Client: What surface of the target does the binder cover? These are the sequences.

Target, a polymer-forming cytoskeletal protein from Motilimonas: MFKKIKEEDGLTYISENCAITGDLNLKGEVIINGTVEGTLTCDGNVTIGRNGNLIGVLRATEVFVSGKIDGETHCEILNVENKGEVNGELFSNDIRIDRGGQFFGVRKQKIDDKKVLDFDKKSDDKKQDPVQEAISEAKKVAKK

Starting design, a 69-residue minibinder: SKEYAYLVETFLFAVRLIYFIIRMREEGASKRLIENLLDVLYYRLERLKRAGFAPVYKLYPFYYGLKNA

Modelled complex:
């Protein structure tokens, strides 16, 4: 009935010259290459890029850090990439530190208020291959 | 499995990021902004590669095409 290639999820990008103080409530995918001081809450994934700096509290499903976090991080999985630095407290079920990544602080048991977020959304998939479809579409766009 | 679903979602995000970079370049975004986005894309591709997610190899040409343009 309703046929759509992919759901448009918001992609929020905070550029390097941006500095935000306060509380942010975001959805979908977030990439931060600027400075956020305060509380960032996201129902999806957050990437702190190489020039990104988060000071305060971060809540997300999965976090990728090539830049810096100072404060508290609450997530399912924290990925500290090359050159990434995370200082402070981590409340997570898993942590992965790539070569060159650094974590200074303590990791604590994840707080139980995220059970609902672990519920998998319907993966009653029809072996429709979204990966191949996405590749084909990207090839058309980048042709040149 | 849930691990596979993570990889598929990560792959789809990488594709979306490619589109986003193309669009930002068309709108006149600075070279610095584009390079920062390409850096995020590269790390995500490398993560998929390390996880053995073979479809990622179809995306590297897009990355290098964007980086060298």
């Amino acid at each position: 009935m309703f046929k759509k290639i992919k759901e448009e999820d918001g992609l929020t990008y905070i550029s390097e010259n941006c500095a935000i103080t306060g509380d942010l409530n975001l959805k979908g995918e977030v990439i931060i290459n600027g400075t956020v001081e305060g509380t960032l809450t996201c129902d999806g994934n957050v990437t702190i890029g190489r020039n990104g700096n988060l000071i305060g509290v971060l809540r997300a499903t999965e976090v990728f850090v090539s830049g810096k976090i100072d404060g508290e991080t609450h997530c399912e999985i924290l990925n500290v990439e090359n050159k990434g630095e995370v200082n402070g407290e981590l409340f997570s079920n898993d942590i992965r530190i790539d070569r060159g990544g650094q974590f200074f602080g303590v990791r604590k048991q994840k707080i139980d208020d995220k059970k609902v977020l672990d519920f998998d959304k319907k993966s009653d998939d029809k072996k429709q291959d979204p990966v191949q479809e996405a590749i084909s579409e990207a090839k058309k766009v980048a042709k040149k | 499995s849930k691990e596979y679903a993570y990889l598929v979602e990560t792959f789809l995000f990488a594709v979306r990021l490619i589109y986003f970079i193309i669009r930002m370049r068309e709108e006149g975004a600075s070279k610095r902004l584009i390079e920062n986005l390409l850096d995020v894309l590269y790390y995500r591709l490398e993560r998929l590669k390390r996880a053995g997610f073979a479809p990622v190899y179809k995306l590297y040409p897009f990355y290098y095409g964007l980086k060298n343009a």

Consultant: Binder helices 1 and 2 lie across a row of target strands and their adjoining loops. The strands offer a largely hydrophobic patch, including L11, Y13, I31 and F64, bordered by charged loop residues such as E16, R50, E81 and D98. All structures here are predictions, and every effect on binding is judged by computation from the modelled interface, with nothing measured.

Client: With the starting design as the baseline, how does the mutant F11→H + R44→E fare?

Consultant: It is a large predicted loss. Binder R44, on helix 2, hydrogen-bonds to target T47 and rests against F64, while binder F11, on helix 1, has no consistent partner. The mutant cannot be placed reliably. A shorter, negative side chain at 44 may suit this acidic target poorly, but the two swaps cannot be separated.

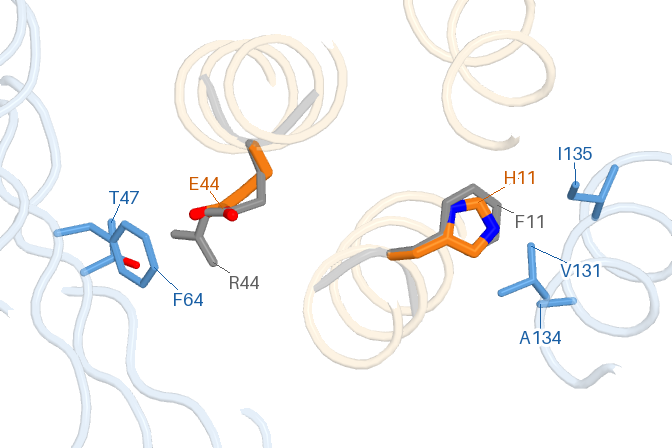
R44→E + F11→H laid onto the earlier pose, with old side chains gray, new ones orange, and target T47, F64, V131, A134 and I135 blue. Each close-up shows one of several predicted models, with close polar atoms joined by dashes; only those that persist from model to model count as bonds in the text.

Client: What about R47→I, on helix 2?

Consultant: That is expected to hurt. The arginine lies against target F64 and N79, hydrogen-bonds to N79 and forms a salt bridge with E81, though it also sits near the positive target R96. With isoleucine, no dependable pose emerges, probably because both reach and polar bonding are lost.

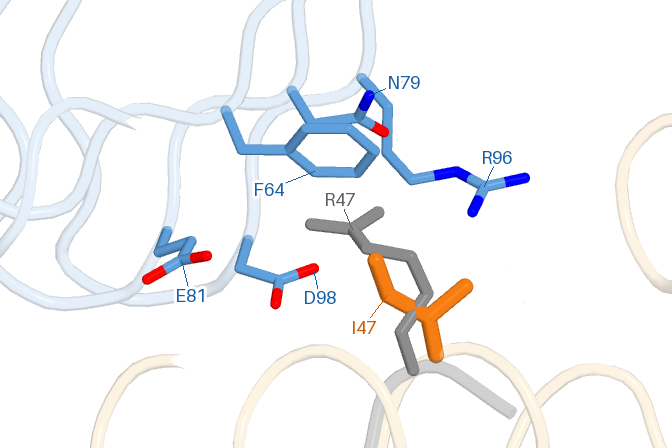
R47→I with target F64, N79, E81, R96 and D98.

Client: And F13→M, on helix 1?

Consultant: The modelled interface deteriorates. Binder F13 covers target L11, E29 and I31, and with methionine the binder's placement becomes uncertain. A flexible chain may fill this patch less well than a broad, rigid ring.

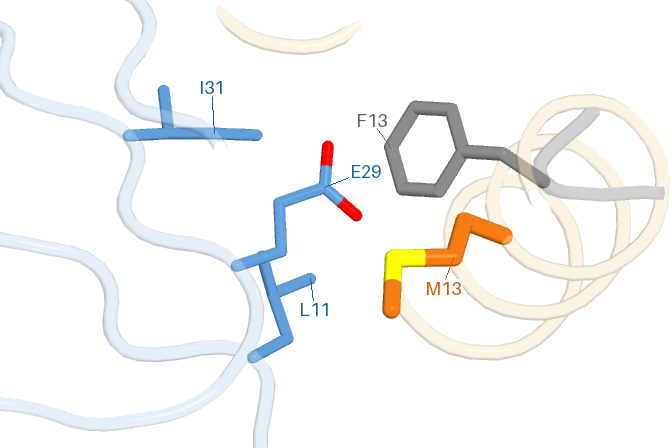
F13→M with target L11, E29 and I31.

Client: What does E9→V do, on the same helix?

Consultant: This mutant is expected to be a much weaker binder. It has no trustworthy pose, yet binder E9 makes no lasting contact with the target, so the contacts do not explain the result.

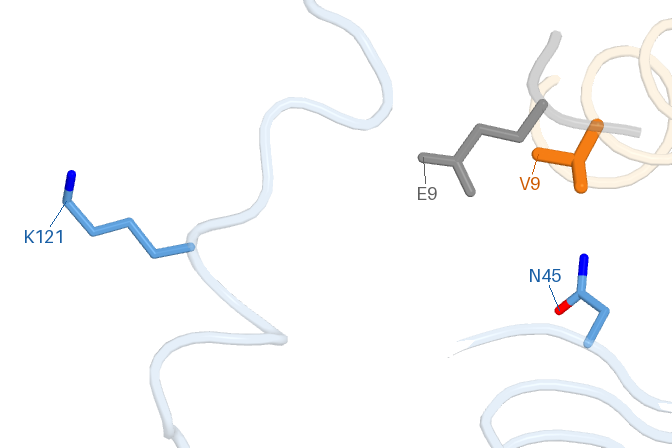
E9→V with target N45 and K121.

Client: How about I22→D, further along helix 1?

Consultant: A loss is predicted. Binder I22 has no regular target partner, and the mutant's position is unclear. Aspartate is a poor helix former and might unsettle the binder itself, though that is an inference.

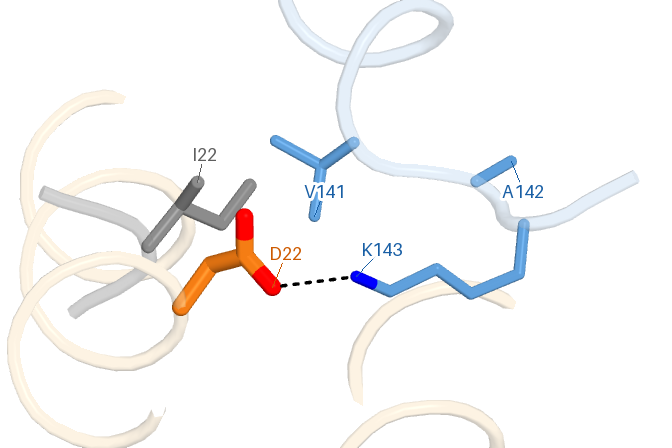
I22→D with target V141, A142 and K143.

Client: What happens with Y43→K, on helix 2?

Consultant: The modelled interface improves, and this mutant replaces the start as the baseline. Tyrosine leans on target E81 and N82. Lysine still touches E81 and adds hydrogen bonds to target S66 and the N82 backbone, so a flexible, positive donor seems to suit this polar, acidic spot. Nearby, binder D39 settles against target R50, while binder R47 presses on target E81 and no longer sits close to R96.

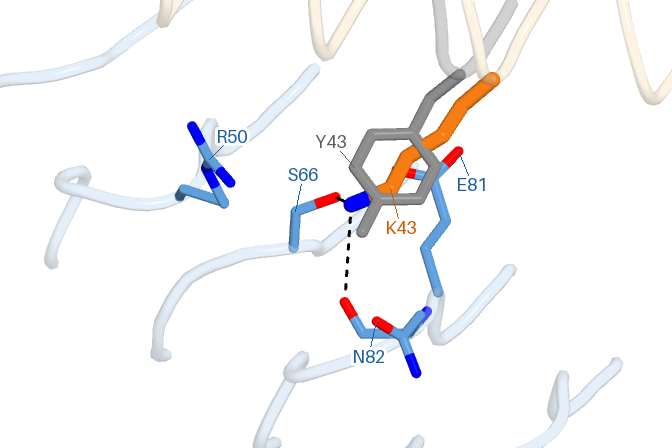
Y43→K with target R50, S66, E81 and N82.

Client: And L33→Y, also on helix 2?

Consultant: The prediction is essentially unchanged, so leucine stays. Leucine touches target Y13, and tyrosine reaches S15 as well. Meanwhile binder K43 loses its bond to the target N82 backbone and sits near the positive target R50, which may offset the added contact.

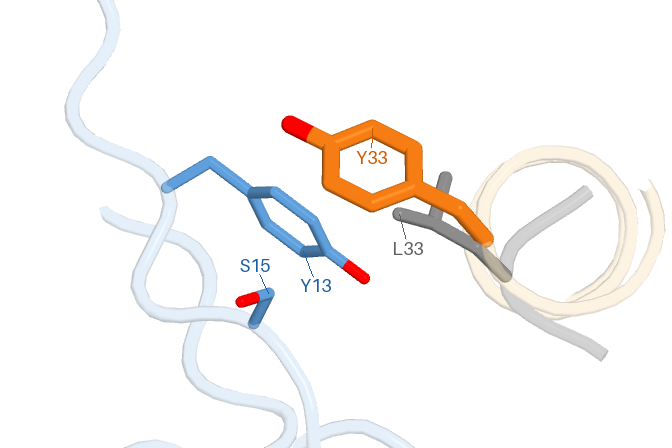
L33→Y with target Y13 and S15.

Client: What about N36→I, a turn further along?

Consultant: It is expected to hurt badly. Binder N36 sits against target N33 and hydrogen-bonds to N51, whereas the mutant finds no convincing placement. Isoleucine's branched, nonpolar side chain cannot make that bond and probably fits these polar loops poorly.

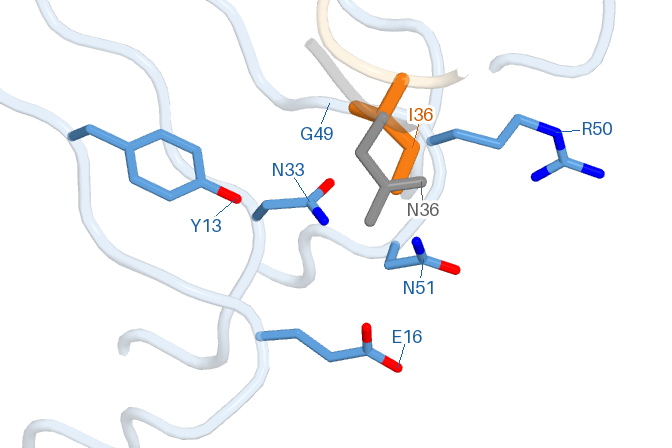
N36→I with target Y13, E16, N33, G49, R50 and N51.

Client: How does Y19→Q, on helix 1, compare?

Consultant: Predicted binding stays about level, and the swap is not kept. In the baseline model, tyrosine touches E137, A138 and V141 in the target's C-terminal stretch and hydrogen-bonds to the backbone there. Glutamine retains none of this, suggesting that those contacts contribute little.

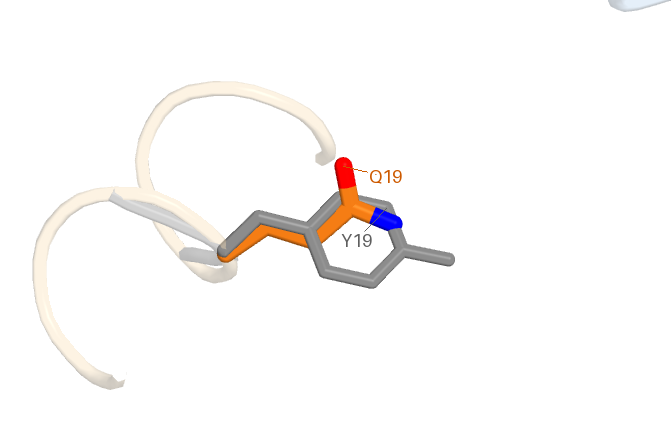
Y19→Q with the old binder laid onto the new pose and no target residue near enough to draw.

Client: And S1→H, at the binder's N-terminus?

Consultant: No real change is expected, so serine remains. Neither residue engages the target consistently. Elsewhere, binder Y6 trades target E62 for I77 and binder R47 eases away from target E81, with no apparent net effect.

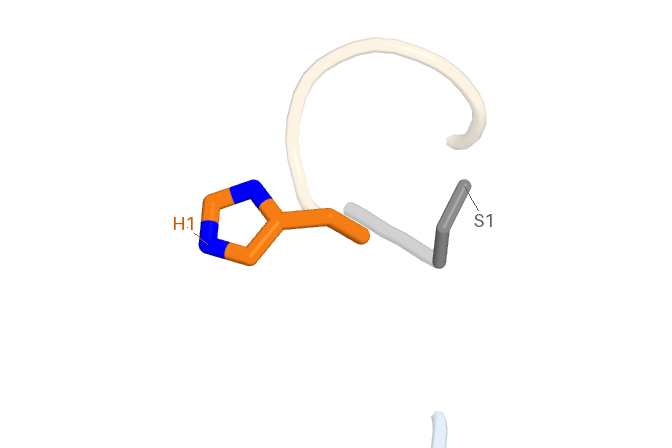
S1→H with the old binder laid onto the new pose and no target residue within drawing range.

Client: What does the pair R25→M + R44→M do?

Consultant: The modelled interface deteriorates sharply. Binder R25, on helix 1, has no stable target contact, but R44 hydrogen-bonds to target T47, lies against F64 and, in this baseline, forms a salt bridge with E81. The mutant has no reliable pose. Both mutants lacking R44 fare badly, which points to that arginine, although each carries a second swap.

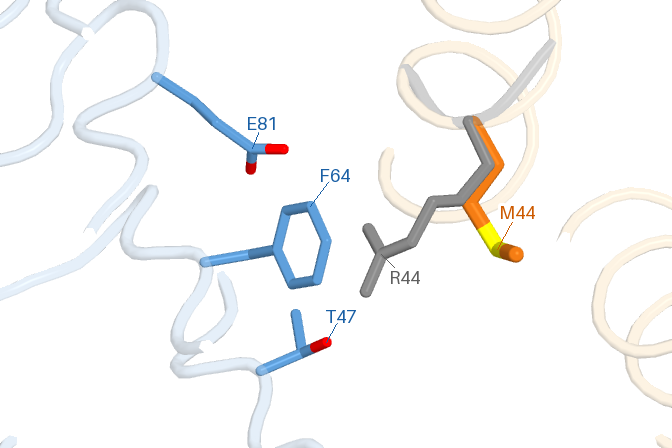
R44→M laid onto the earlier pose, with target T47, F64 and E81.

Client: Back on helix 1, what about F13→L?

Consultant: A weaker binder is expected. Where phenylalanine covers target L11, E29 and I31, leucine only grazes E29 and N45. Binder R44 gains a salt bridge to target E29 but leaves F64, and binder D39 loses its bridge to target R50. Taken with methionine, this suggests that the site needs the ring's size and shape as well as hydrophobicity.

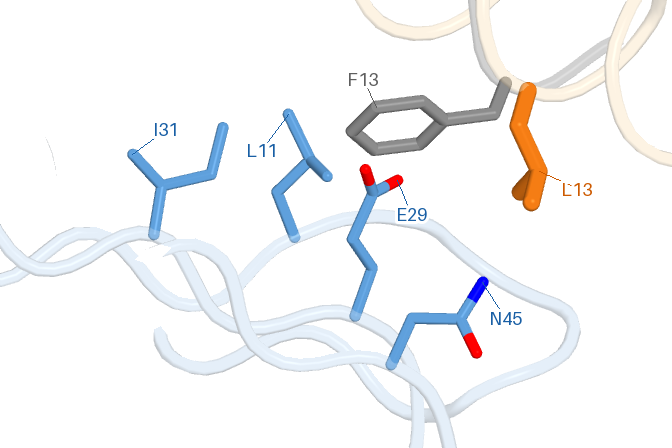
F13→L with target L11, E29, I31 and N45.

Client: How does V15→Y fare, on that helix?

Consultant: It is a predicted draw, and valine stays. Valine touches target A134, while tyrosine has no persistent partner and the binder shifts. Again, a contact with the target's C-terminal stretch appears dispensable.

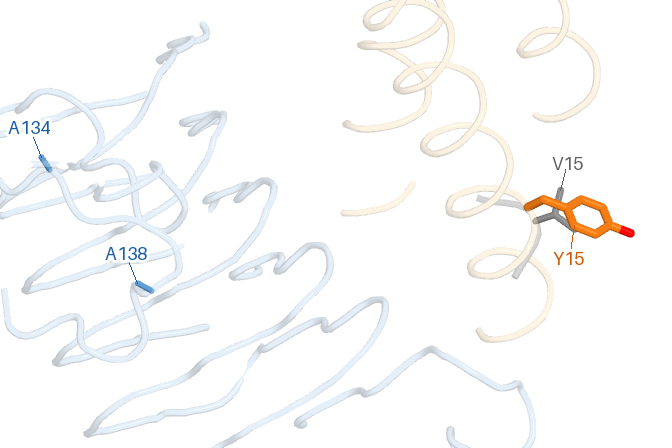
V15→Y with target A134 and A138.

Client: And F11→Y?

Consultant: That brings a large predicted gain and joins K43 in the baseline. In the preceding baseline, binder F11 rests on target V131 and I135. Tyrosine holds no steady contact there or elsewhere on the target, and the pose moves. Its hydroxyl might favor a different arrangement, but the contacts do not account for the gain.

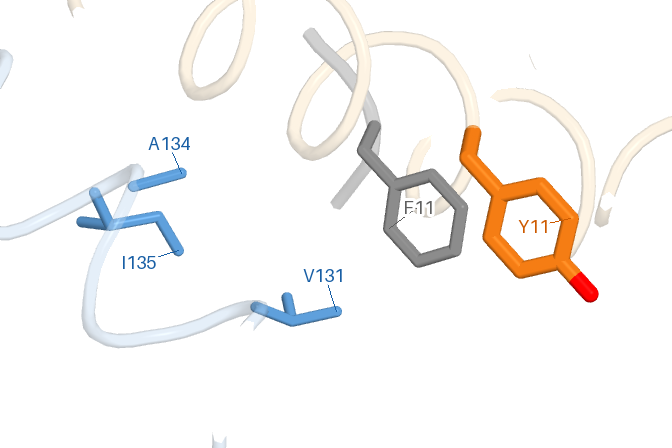
F11→Y with target V131, A134 and I135.

Client: What happens with N36→G?

Consultant: The predicted loss is large. Glycine gives up the hydrogen bond to target N51 and only brushes N33. The binder shifts, and its R50 loses a salt bridge to target D98. Since isoleucine also does badly, asparagine's combination of modest size and polarity seems to matter, and glycine may additionally loosen helix 2.

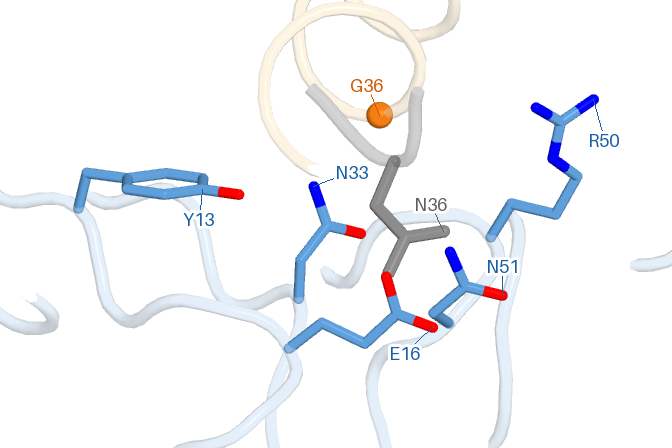
N36→G with target Y13, E16, N33, R50 and N51.

Client: How about G28→E, in the loop between helices 1 and 2?

Consultant: This swap is expected to hurt. Neither residue has a sustained target contact, so the interface offers no direct explanation. The turn may need backbone angles that glycine adopts more easily.

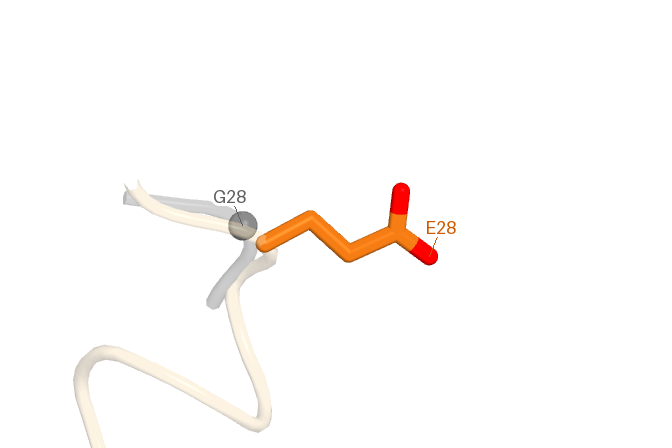
G28→E, with no target residue close enough to show.

Client: What does L33→D + K58→E do?

Consultant: It is expected to be a much stronger binder, and both swaps enter the baseline. Leucine merely rests on target Y13. Aspartate keeps that contact and hydrogen-bonds to target Y13, S15 and the E16 backbone, bonds that tyrosine at 33 does not make. The pose shifts, bringing binder F20 against target K6 and E8, and binder R23 against target E8. Position 58, on helix 3, has no steady target partner before or after. The new bonds make D33 the likelier cause, but neither swap appears alone.

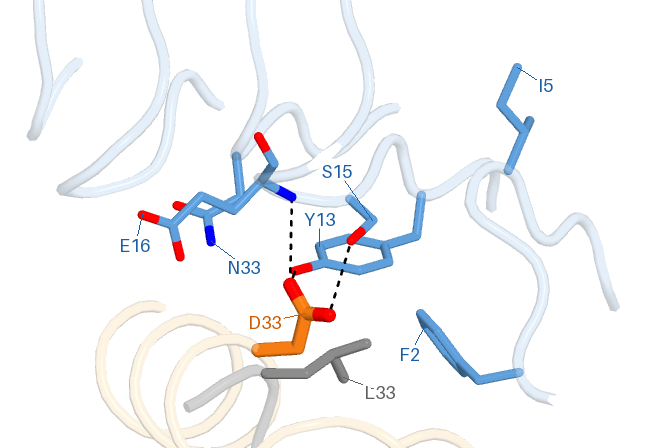
L33→D with target F2, I5, Y13, S15, E16 and N33.

Client: And R23→P + K43→E?

Consultant: The modelled interface deteriorates, so the baseline stands. Binder R23 forms salt bridges with target E8 and D9, which proline loses, perhaps distorting helix 1 too. Glutamate at 43 forfeits lysine's hydrogen bonds and puts negative charge beside target E81 and D98. As the pose moves, binder R16 releases the target D9 backbone and binder F20 leaves target K6 and E8. Either swap could be responsible.

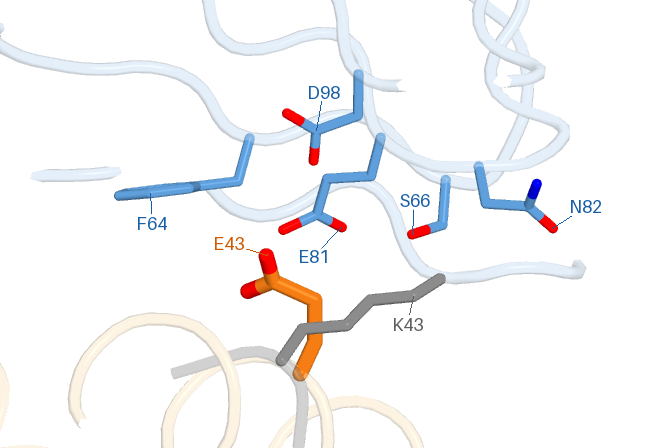
K43→E with target F64, S66, E81, N82 and D98.

Client: Which design comes out best overall?

Consultant: The one carrying F11→Y + L33→D + Y43→K + K58→E. Its interface is modelled with confidence, and it is expected to be a much stronger binder than the start.

Its sequence is: SKEYAYLVETYLFAVRLIYFIIRMREEGASKRDIENLLDVLYKRLERLKRAGFAPVYELYPFYYGLKNA

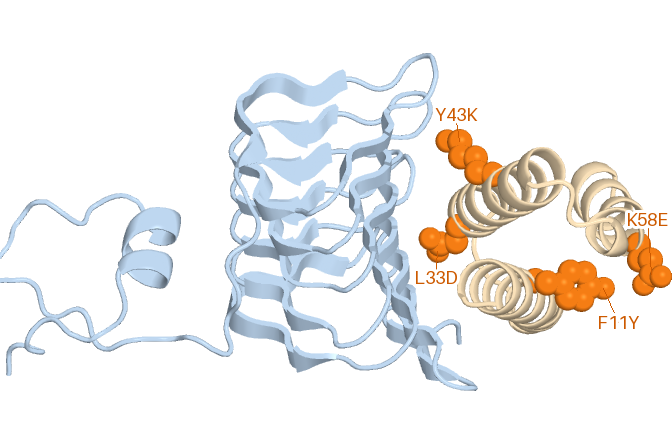
The whole final complex, with the target pale blue, the binder pale orange and side chains that differ from the start as orange spheres.

Client: So what does this target want from a binder?

Consultant: The predictions favor a hydrophobic center with well-matched polar edges. In the center, binder F13 covers target L11 and I31, and its aromatic ring does better than methionine or leucine. Binder F20, L37 and V40 extend the cover over target Y13 and I31, though no swap probes them.

At one edge, the predictions favor long, positive side chains at binder 43, 44 and 47, which hydrogen-bond to target S66, T47 and N79 respectively, around F64 and the acidic E81. At the other, they favor compact polar residues: asparagine at 36 beside target N33, and aspartate at 33 bonding to target Y13 and S15, seen only together with binder E58. Binder R23 complements target E8 and D9.

Avoid removing those positive charges or turning them acidic, shrinking F13, or putting isoleucine or glycine at 36. Contacts with the target's C-terminal stretch seem not worth pursuing. Nor is a residue free to change just because it lacks a target partner: the predictions favor binder E9, Y11, I22 and G28 over the alternatives tried, although none holds a steady contact in the best design.